# Tuning a minibinder against an archaeal 5-formyltetrahydrofolate cyclo-ligase

The target was 5-formyltetrahydrofolate cyclo-ligase, an enzyme of folate metabolism, from an archaeon.

Target sequence: MDIKDYERKVLEMCRDFKTIFIYISKDDEVETRNIIKYLMFSGKRVVVPLSNIEKNEIELSEIGEFELLQKGAYGIDEPKKRIAVTKEDIEIFFVPGRMFDEKGNRKGRGKGYFDRFLEKIKGKKRIVGLCYRHQLMNKLETNEWDIPVDEIILAD

Starting binder, 65 residues: MKEIRLLLIRGNKVVFVRVDSDDNIIEMEPQNEDITEEELKEFEKEVRELIKKGEIEEDIYFFER

Modelled complex:
Amino acid sequence: MDIKDYERKVLEMCRDFKTIFIYISKDDEVETRNIIKYLMFSGKRVVVPLSNIEKNEIELSEIGEFELLQKGAYGIDEPKKRIAVTKEDIEIFFVPGRMFDEKGNRKGRGKGYFDRFLEKIKGKKRIVGLCYRHQLMNKLETNEWDIPVDEIILAD
Amino acid sequence: MKEIRLLLIRGNKVVFVRVDSDDNIIEMEPQNEDITEEELKEFEKEVRELIKKGEIEEDIYFFER
């Protein structure tokens, strides 16, 4: 597959960082699987979210091998082998959303998993949203618990 | 263990490259099904230039816009 412009932009941003957080895309989210494969091959530490349904939270795992992904909770891809990692190790965060606006406001799927996760890193780490043009709104109404991203990359 | 992995991007094409500790190219794996022999030769040329300059490290390398 030819590399897409947004994939190239993400890789360019990651050149300065060693440890990268990125979601594994599903449904209508911007596709990330090629980005993950490329980052891993280039020697970056790639950290992905794992859903912990029992605790209603996101846990972190480094991917050791791209080919070792498996279906986890609700059919979401996750590493077959889990490697513990801390938020403090991560230098940049790429996050999904159902909707964004140009100020970086973000709406997710309603369970608040990412909002609770991002709350602890807000203002401390660089947070980048990936969205398609149809997910970019003129203005989002947000609640105080909605966590904005620092910048947005348009995937189309 | 001693292999250095290079991610090379030229235009819209991506090639995975492995170089051993003696600066031998041991693998060039294009990620595009339609990459041409001519395009792949350009990637090899870029890798050999990096080797010649002593600039081999695991990284992402962009060539051409």

The site comprised the target's N-terminal tail, Met1 to Ile3, and two helical stretches, one carrying Arg8, Leu11, Glu12 and Arg15, the other Lys37, Tyr38, Phe41 and Ser42. The binder met it with three strands and neighbouring loops. Every structure here was computed, and every verdict on binding came from a prediction of the interface, not a measurement.

Each mutant was made from, and compared with, the best design so far, the baseline. Replacements always refer to the binder.

## R18H + N32I

R18H + N32I was predicted to diminish binding severely. In the baseline, binder Arg18 lay against target Phe41, while binder Asn32 hydrogen-bonded to Asp2 and the Met1 backbone. An isoleucine side chain cannot make such bonds, but the mutant could not be placed reliably on the target, and neither replacement could be singled out.

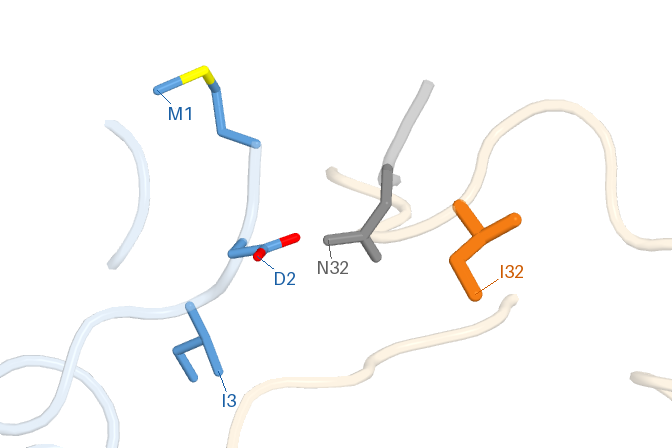
N32I overlaid on the baseline pose near target Met1, Asp2 and Ile3, with the old side chain gray, the new one orange and target residues blue. The close-ups each come from a single predicted structure, whose polar contacts are dashed; the text follows the consensus of the predictions, so the two can differ.

## F62H

F62H came out behind in the prediction. The binder's Phe62, on strand 4, had rested on target Leu11 and the side chains of Arg8, Glu12 and Arg15. Histidine kept no consistent contact, and binder Lys13 lost its salt bridge to Asp2. The smaller, more polar ring probably suited those hydrocarbon stems less well.

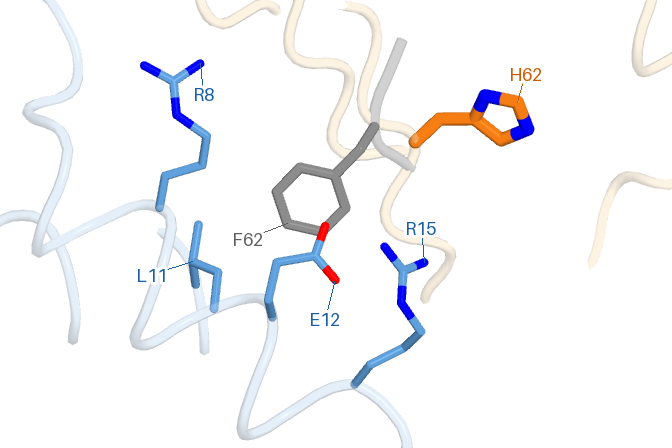
F62H beside target Arg8, Leu11, Glu12 and Arg15.

## F16L + I60V

The pair F16L + I60V was expected to reduce affinity. Leucine at binder position 16 retained target Tyr38 and Phe41 but no longer reached Lys37. Ile60 had packed against target Leu11 and Ser42, with a backbone hydrogen bond to Arg15, whereas valine only grazed them. Both side chains shrank, so thinner packing was a plausible cause.

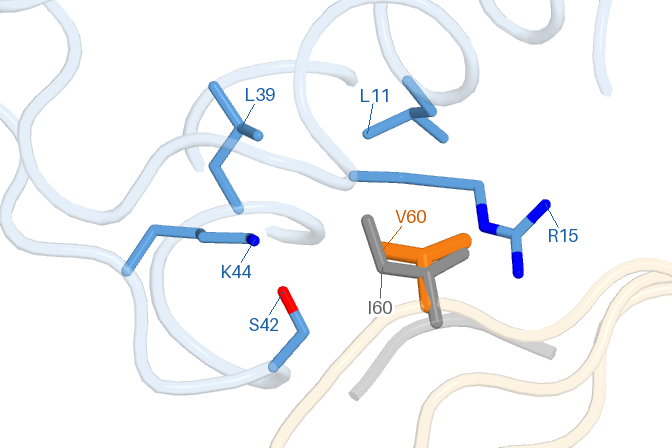
I60V among target Leu11, Arg15, Leu39, Ser42 and Lys44.

## R5N + F63Y

R5N + F63Y was predicted to be tolerated, without gain, and the starting design remained the baseline. Like the arginine before it, binder Asn5 leaned on target Phe41 and hydrogen-bonded to its backbone, suggesting that this role needed no charge. Position 63 went from no stable contact to merely brushing target Arg8.

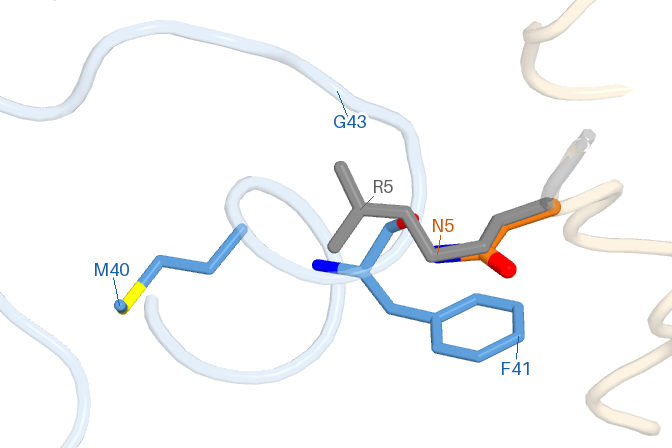
R5N near target Met40, Phe41 and Gly43.

## N12K + F62T

Predicted binding hardly moved with N12K + F62T, which was not kept. Binder Lys12 preserved the asparagine's contact with target Asp2 and backbone bond to Ile3, and added a salt bridge to Asp5. Thr62 held only Glu12 of the phenylalanine's partners, while binder Ile9 picked up Leu11. Gains may have offset losses, or threonine may simply have been acceptable here.

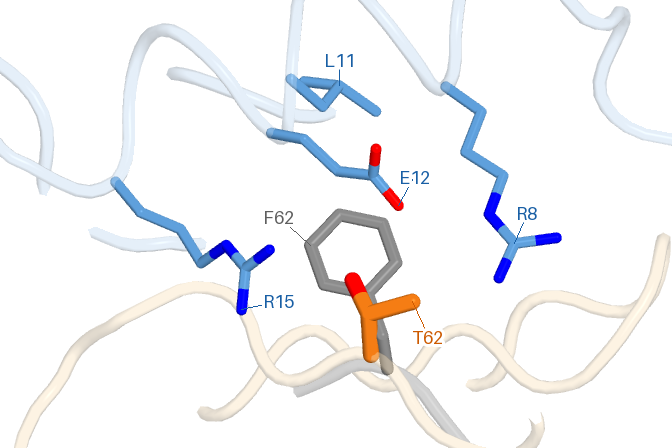
F62T facing target Arg8, Leu11, Glu12 and Arg15.

## L7V + N12K

L7V + N12K was predicted to boost binding and became the new baseline. Binder Val7 kept the leucine's contacts with target Tyr38 and Phe41 and also met Ser42. Valine favors strands, and its compact shape may have seated the sheet better against the helix. Lys12 repeated the asparagine's contacts, this time without bridging to Asp5. The gain belonged to the pair, and came despite losing the links from binder Lys13 to Asp2 and Gln31 to Met1.

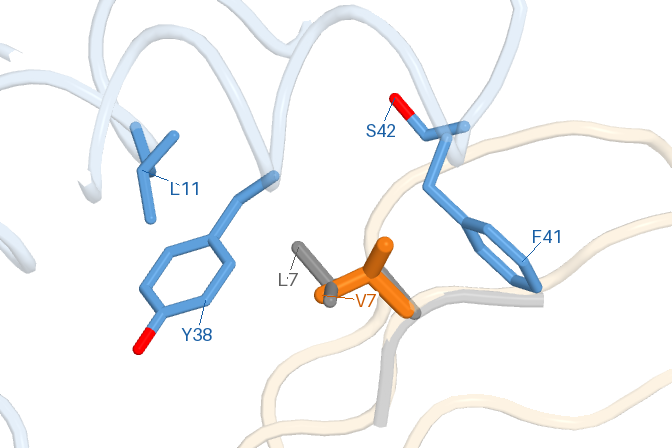
L7V with target Leu11, Tyr38, Phe41 and Ser42.

## F62N

On the new baseline, F62N was predicted to impair binding. The asparagine hydrogen-bonded to target Glu12 but gave up the ring's broad packing across the helix. That bond, in competition with water, was apparently poor compensation.

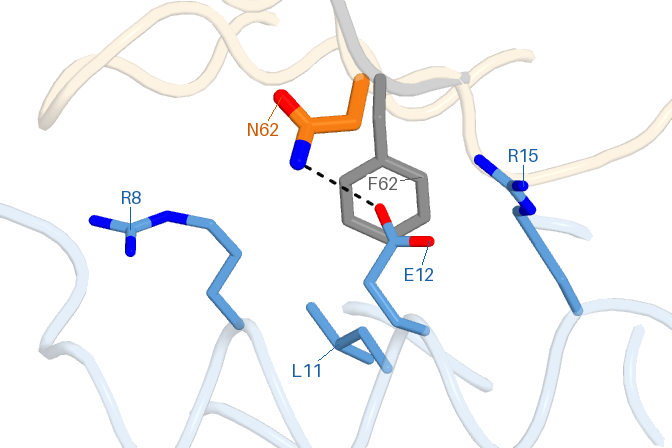
F62N next to target Arg8, Leu11, Glu12 and Arg15.

## R18L + F62N

R18L + F62N also fell behind in the prediction. Binder Leu18 covered target Phe41 as arginine had. Asn62 bonded to Glu12 and packed against it and Arg8, but missed Leu11 and Arg15. Since F62N was unfavorable alone, it could account for this result; leucine did not rescue it.

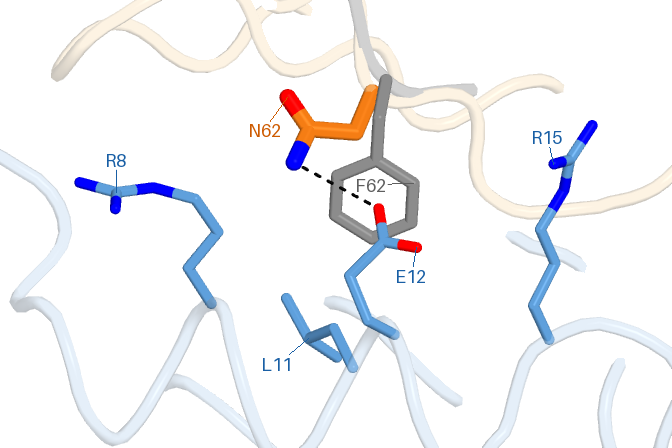
F62N in this double mutant, with target Arg8, Leu11, Glu12 and Arg15.

## K12N + K13N

K12N + K13N left expected affinity about level, and the baseline stood. Either residue at binder position 12 touched target Asp2 and paired backbones with Ile3, while position 13 stayed marginal. The lysines thus seemed dispensable, which pointed indirectly to Val7 as the source of the earlier gain.

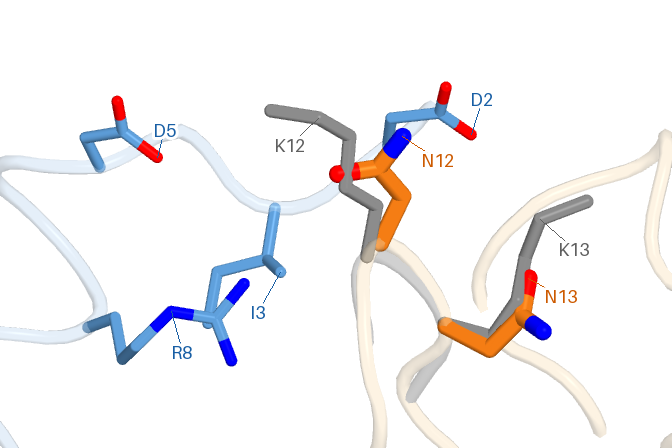
K12N and K13N near target Asp2, Ile3, Asp5 and Arg8.

## L6Y + V7S

The prediction made L6Y + V7S highly damaging. Binder Ser7 traded the valine's packing for hydrogen bonds to target Ser42 and the Tyr38 backbone, and binder Ile60 came away from Ser42. Position 6 scarcely met the target before or after. Putting a hydroxyl into an aromatic patch was likely costly, though the bulky tyrosine could also have disturbed the binder.

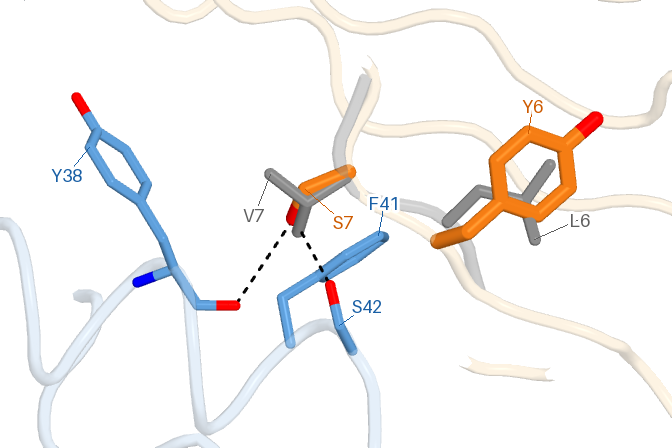
V7S and L6Y with target Tyr38, Phe41 and Ser42.

## F16A + I60T

Affinity was expected to drop sharply with F16A + I60T. Binder Ala16 reached only target Phe41, abandoning Lys37 and Tyr38. Thr60 made a backbone bond to Arg15 but lost the packing on Leu11 and Ser42. Binder Arg5 and Arg18 also let go of Phe41. As with F16L + I60V, trimming these side chains together seemed to hollow out the interface.

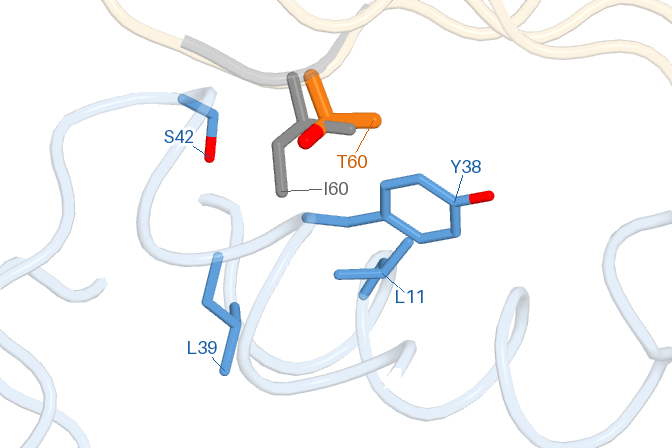
I60T among target Leu11, Tyr38, Leu39 and Ser42.

## D34E

D34E was predicted to be neutral and was not carried forward. Binder Asp34 had sat near the similarly charged target Asp2. Glutamate made no persistent contact, and the Lys13 salt bridge to Asp2 returned. Neither that repulsion nor that bridge appeared to matter much.

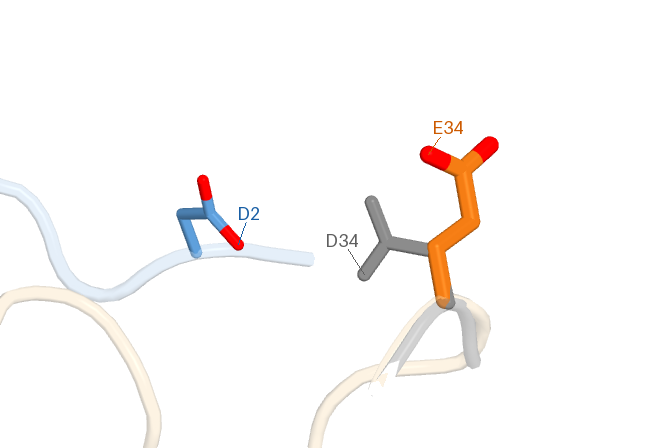
D34E near target Asp2.

## L6P + V17W

L6P + V17W came out far behind in the prediction. Old and new residues alike only skimmed target Phe41, although binder Val7 lost its contact with Tyr38. Direct contacts explained little. Proline removes a backbone hydrogen-bond donor and tryptophan needs room, so the binder's own sheet may have been distorted.

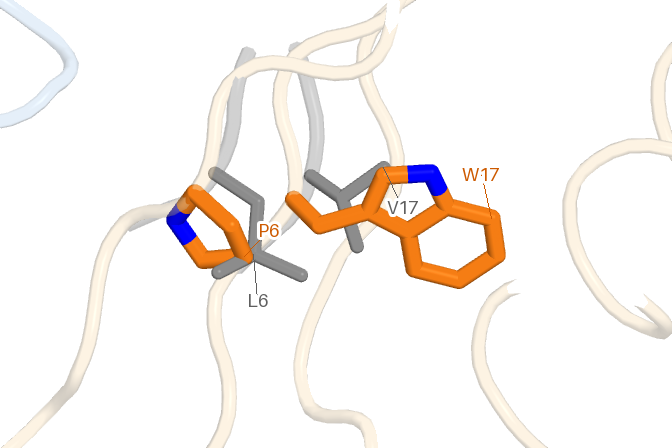
L6P and V17W, with no target residue near enough to draw.

## D34Y + F62Y

D34Y + F62Y was predicted to diminish binding. Binder Tyr34 left the vicinity of target Asp2 without finding a partner. Tyr62 packed on Leu11 and Glu12 and bonded to the Leu11 backbone, but lost Arg8 and Arg15. Accommodating the hydroxyl may have shifted the ring, though this replacement was not tested alone.

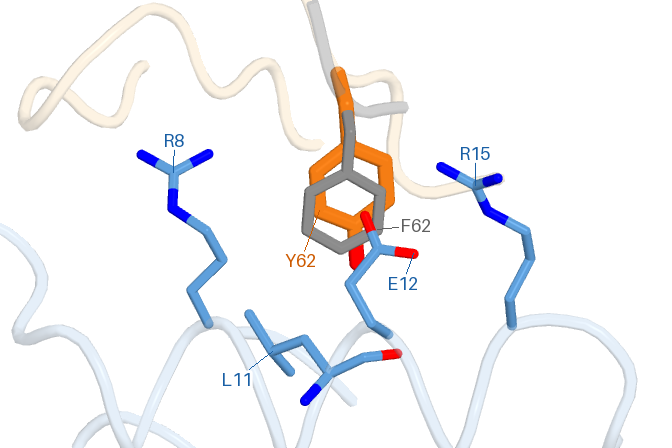
F62Y against target Arg8, Leu11, Glu12 and Arg15.

## G11Q + V17H

G11Q + V17H was expected to reduce affinity drastically. No dependable complex emerged, so new contacts could not be read. Binder Gly11 had made a backbone hydrogen bond to target Arg8, and Val17 had been peripheral. The loop may have needed glycine's conformational freedom, or the strand its valine.

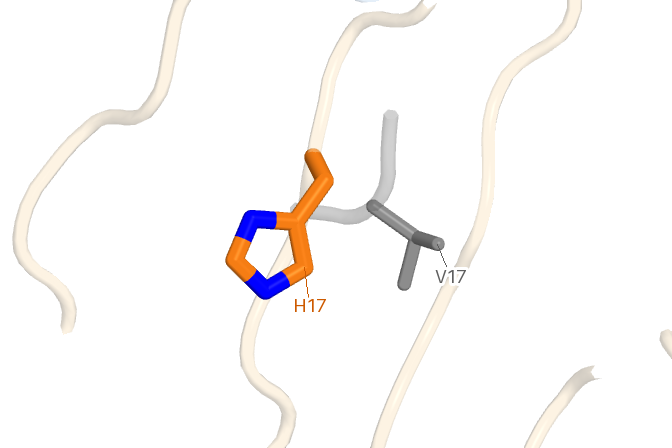
V17H overlaid on the baseline pose, with no target residue near enough to draw.

## D59G

D59G was predicted to improve binding and became the baseline. Binder Asp59 had formed a salt bridge with target Lys44. Glycine gave that up but made a backbone-to-backbone hydrogen bond with Ser42, and neighbouring Ile60 gained packing on Lys44. Removing the side chain presumably let strand 4 settle against the end of the helix.

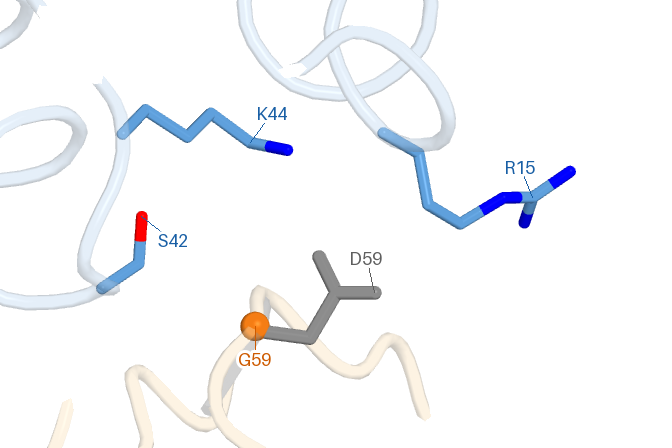
D59G with target Arg15, Ser42 and Lys44.

## The resulting design

The best design was L7V + N12K + D59G, which came out ahead of the start in the prediction, with a confidently modelled interface.

Final sequence: MKEIRLVLIRGKKVVFVRVDSDDNIIEMEPQNEDITEEELKEFEKEVRELIKKGEIEEGIYFFER

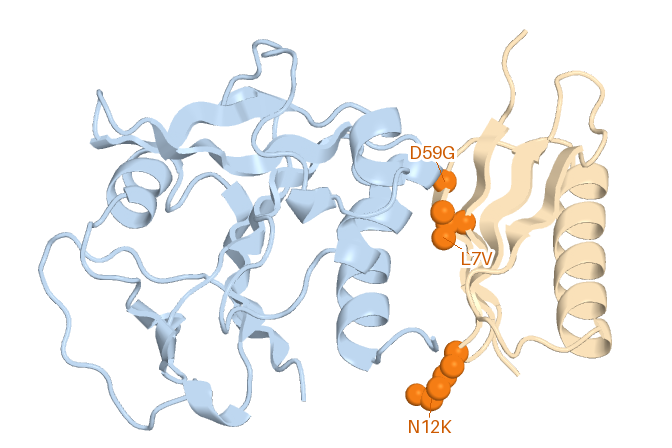
The final complex, with the target pale blue, the binder pale orange and side chains differing from the start as orange spheres.

## What this target wants from a binder

The predictions favored close nonpolar packing on both target helices. Binder Val7, Val14 and Phe16 covered the patch around Tyr38 and Phe41, Ile60 spanned Leu11, Ser42 and Lys44, and Phe62 lay across Arg8, Leu11, Glu12 and Arg15. The preferred set was a compact hydrophobe at 7, phenylalanine at 16, isoleucine at 60 and phenylalanine at 62, although threonine at 62 was tolerated alongside N12K.

Around that core, the predictions favored glycine at 59 for backbone pairing with target Ser42, and allowed some latitude at binder positions 5, 12, 13 and 34. They argued against trading packing for polar contacts, or shrinking 16 and 60 together. Binder Leu6, Gly11, Val17 and Asn32 looked safest left alone, though each was changed only as part of a pair.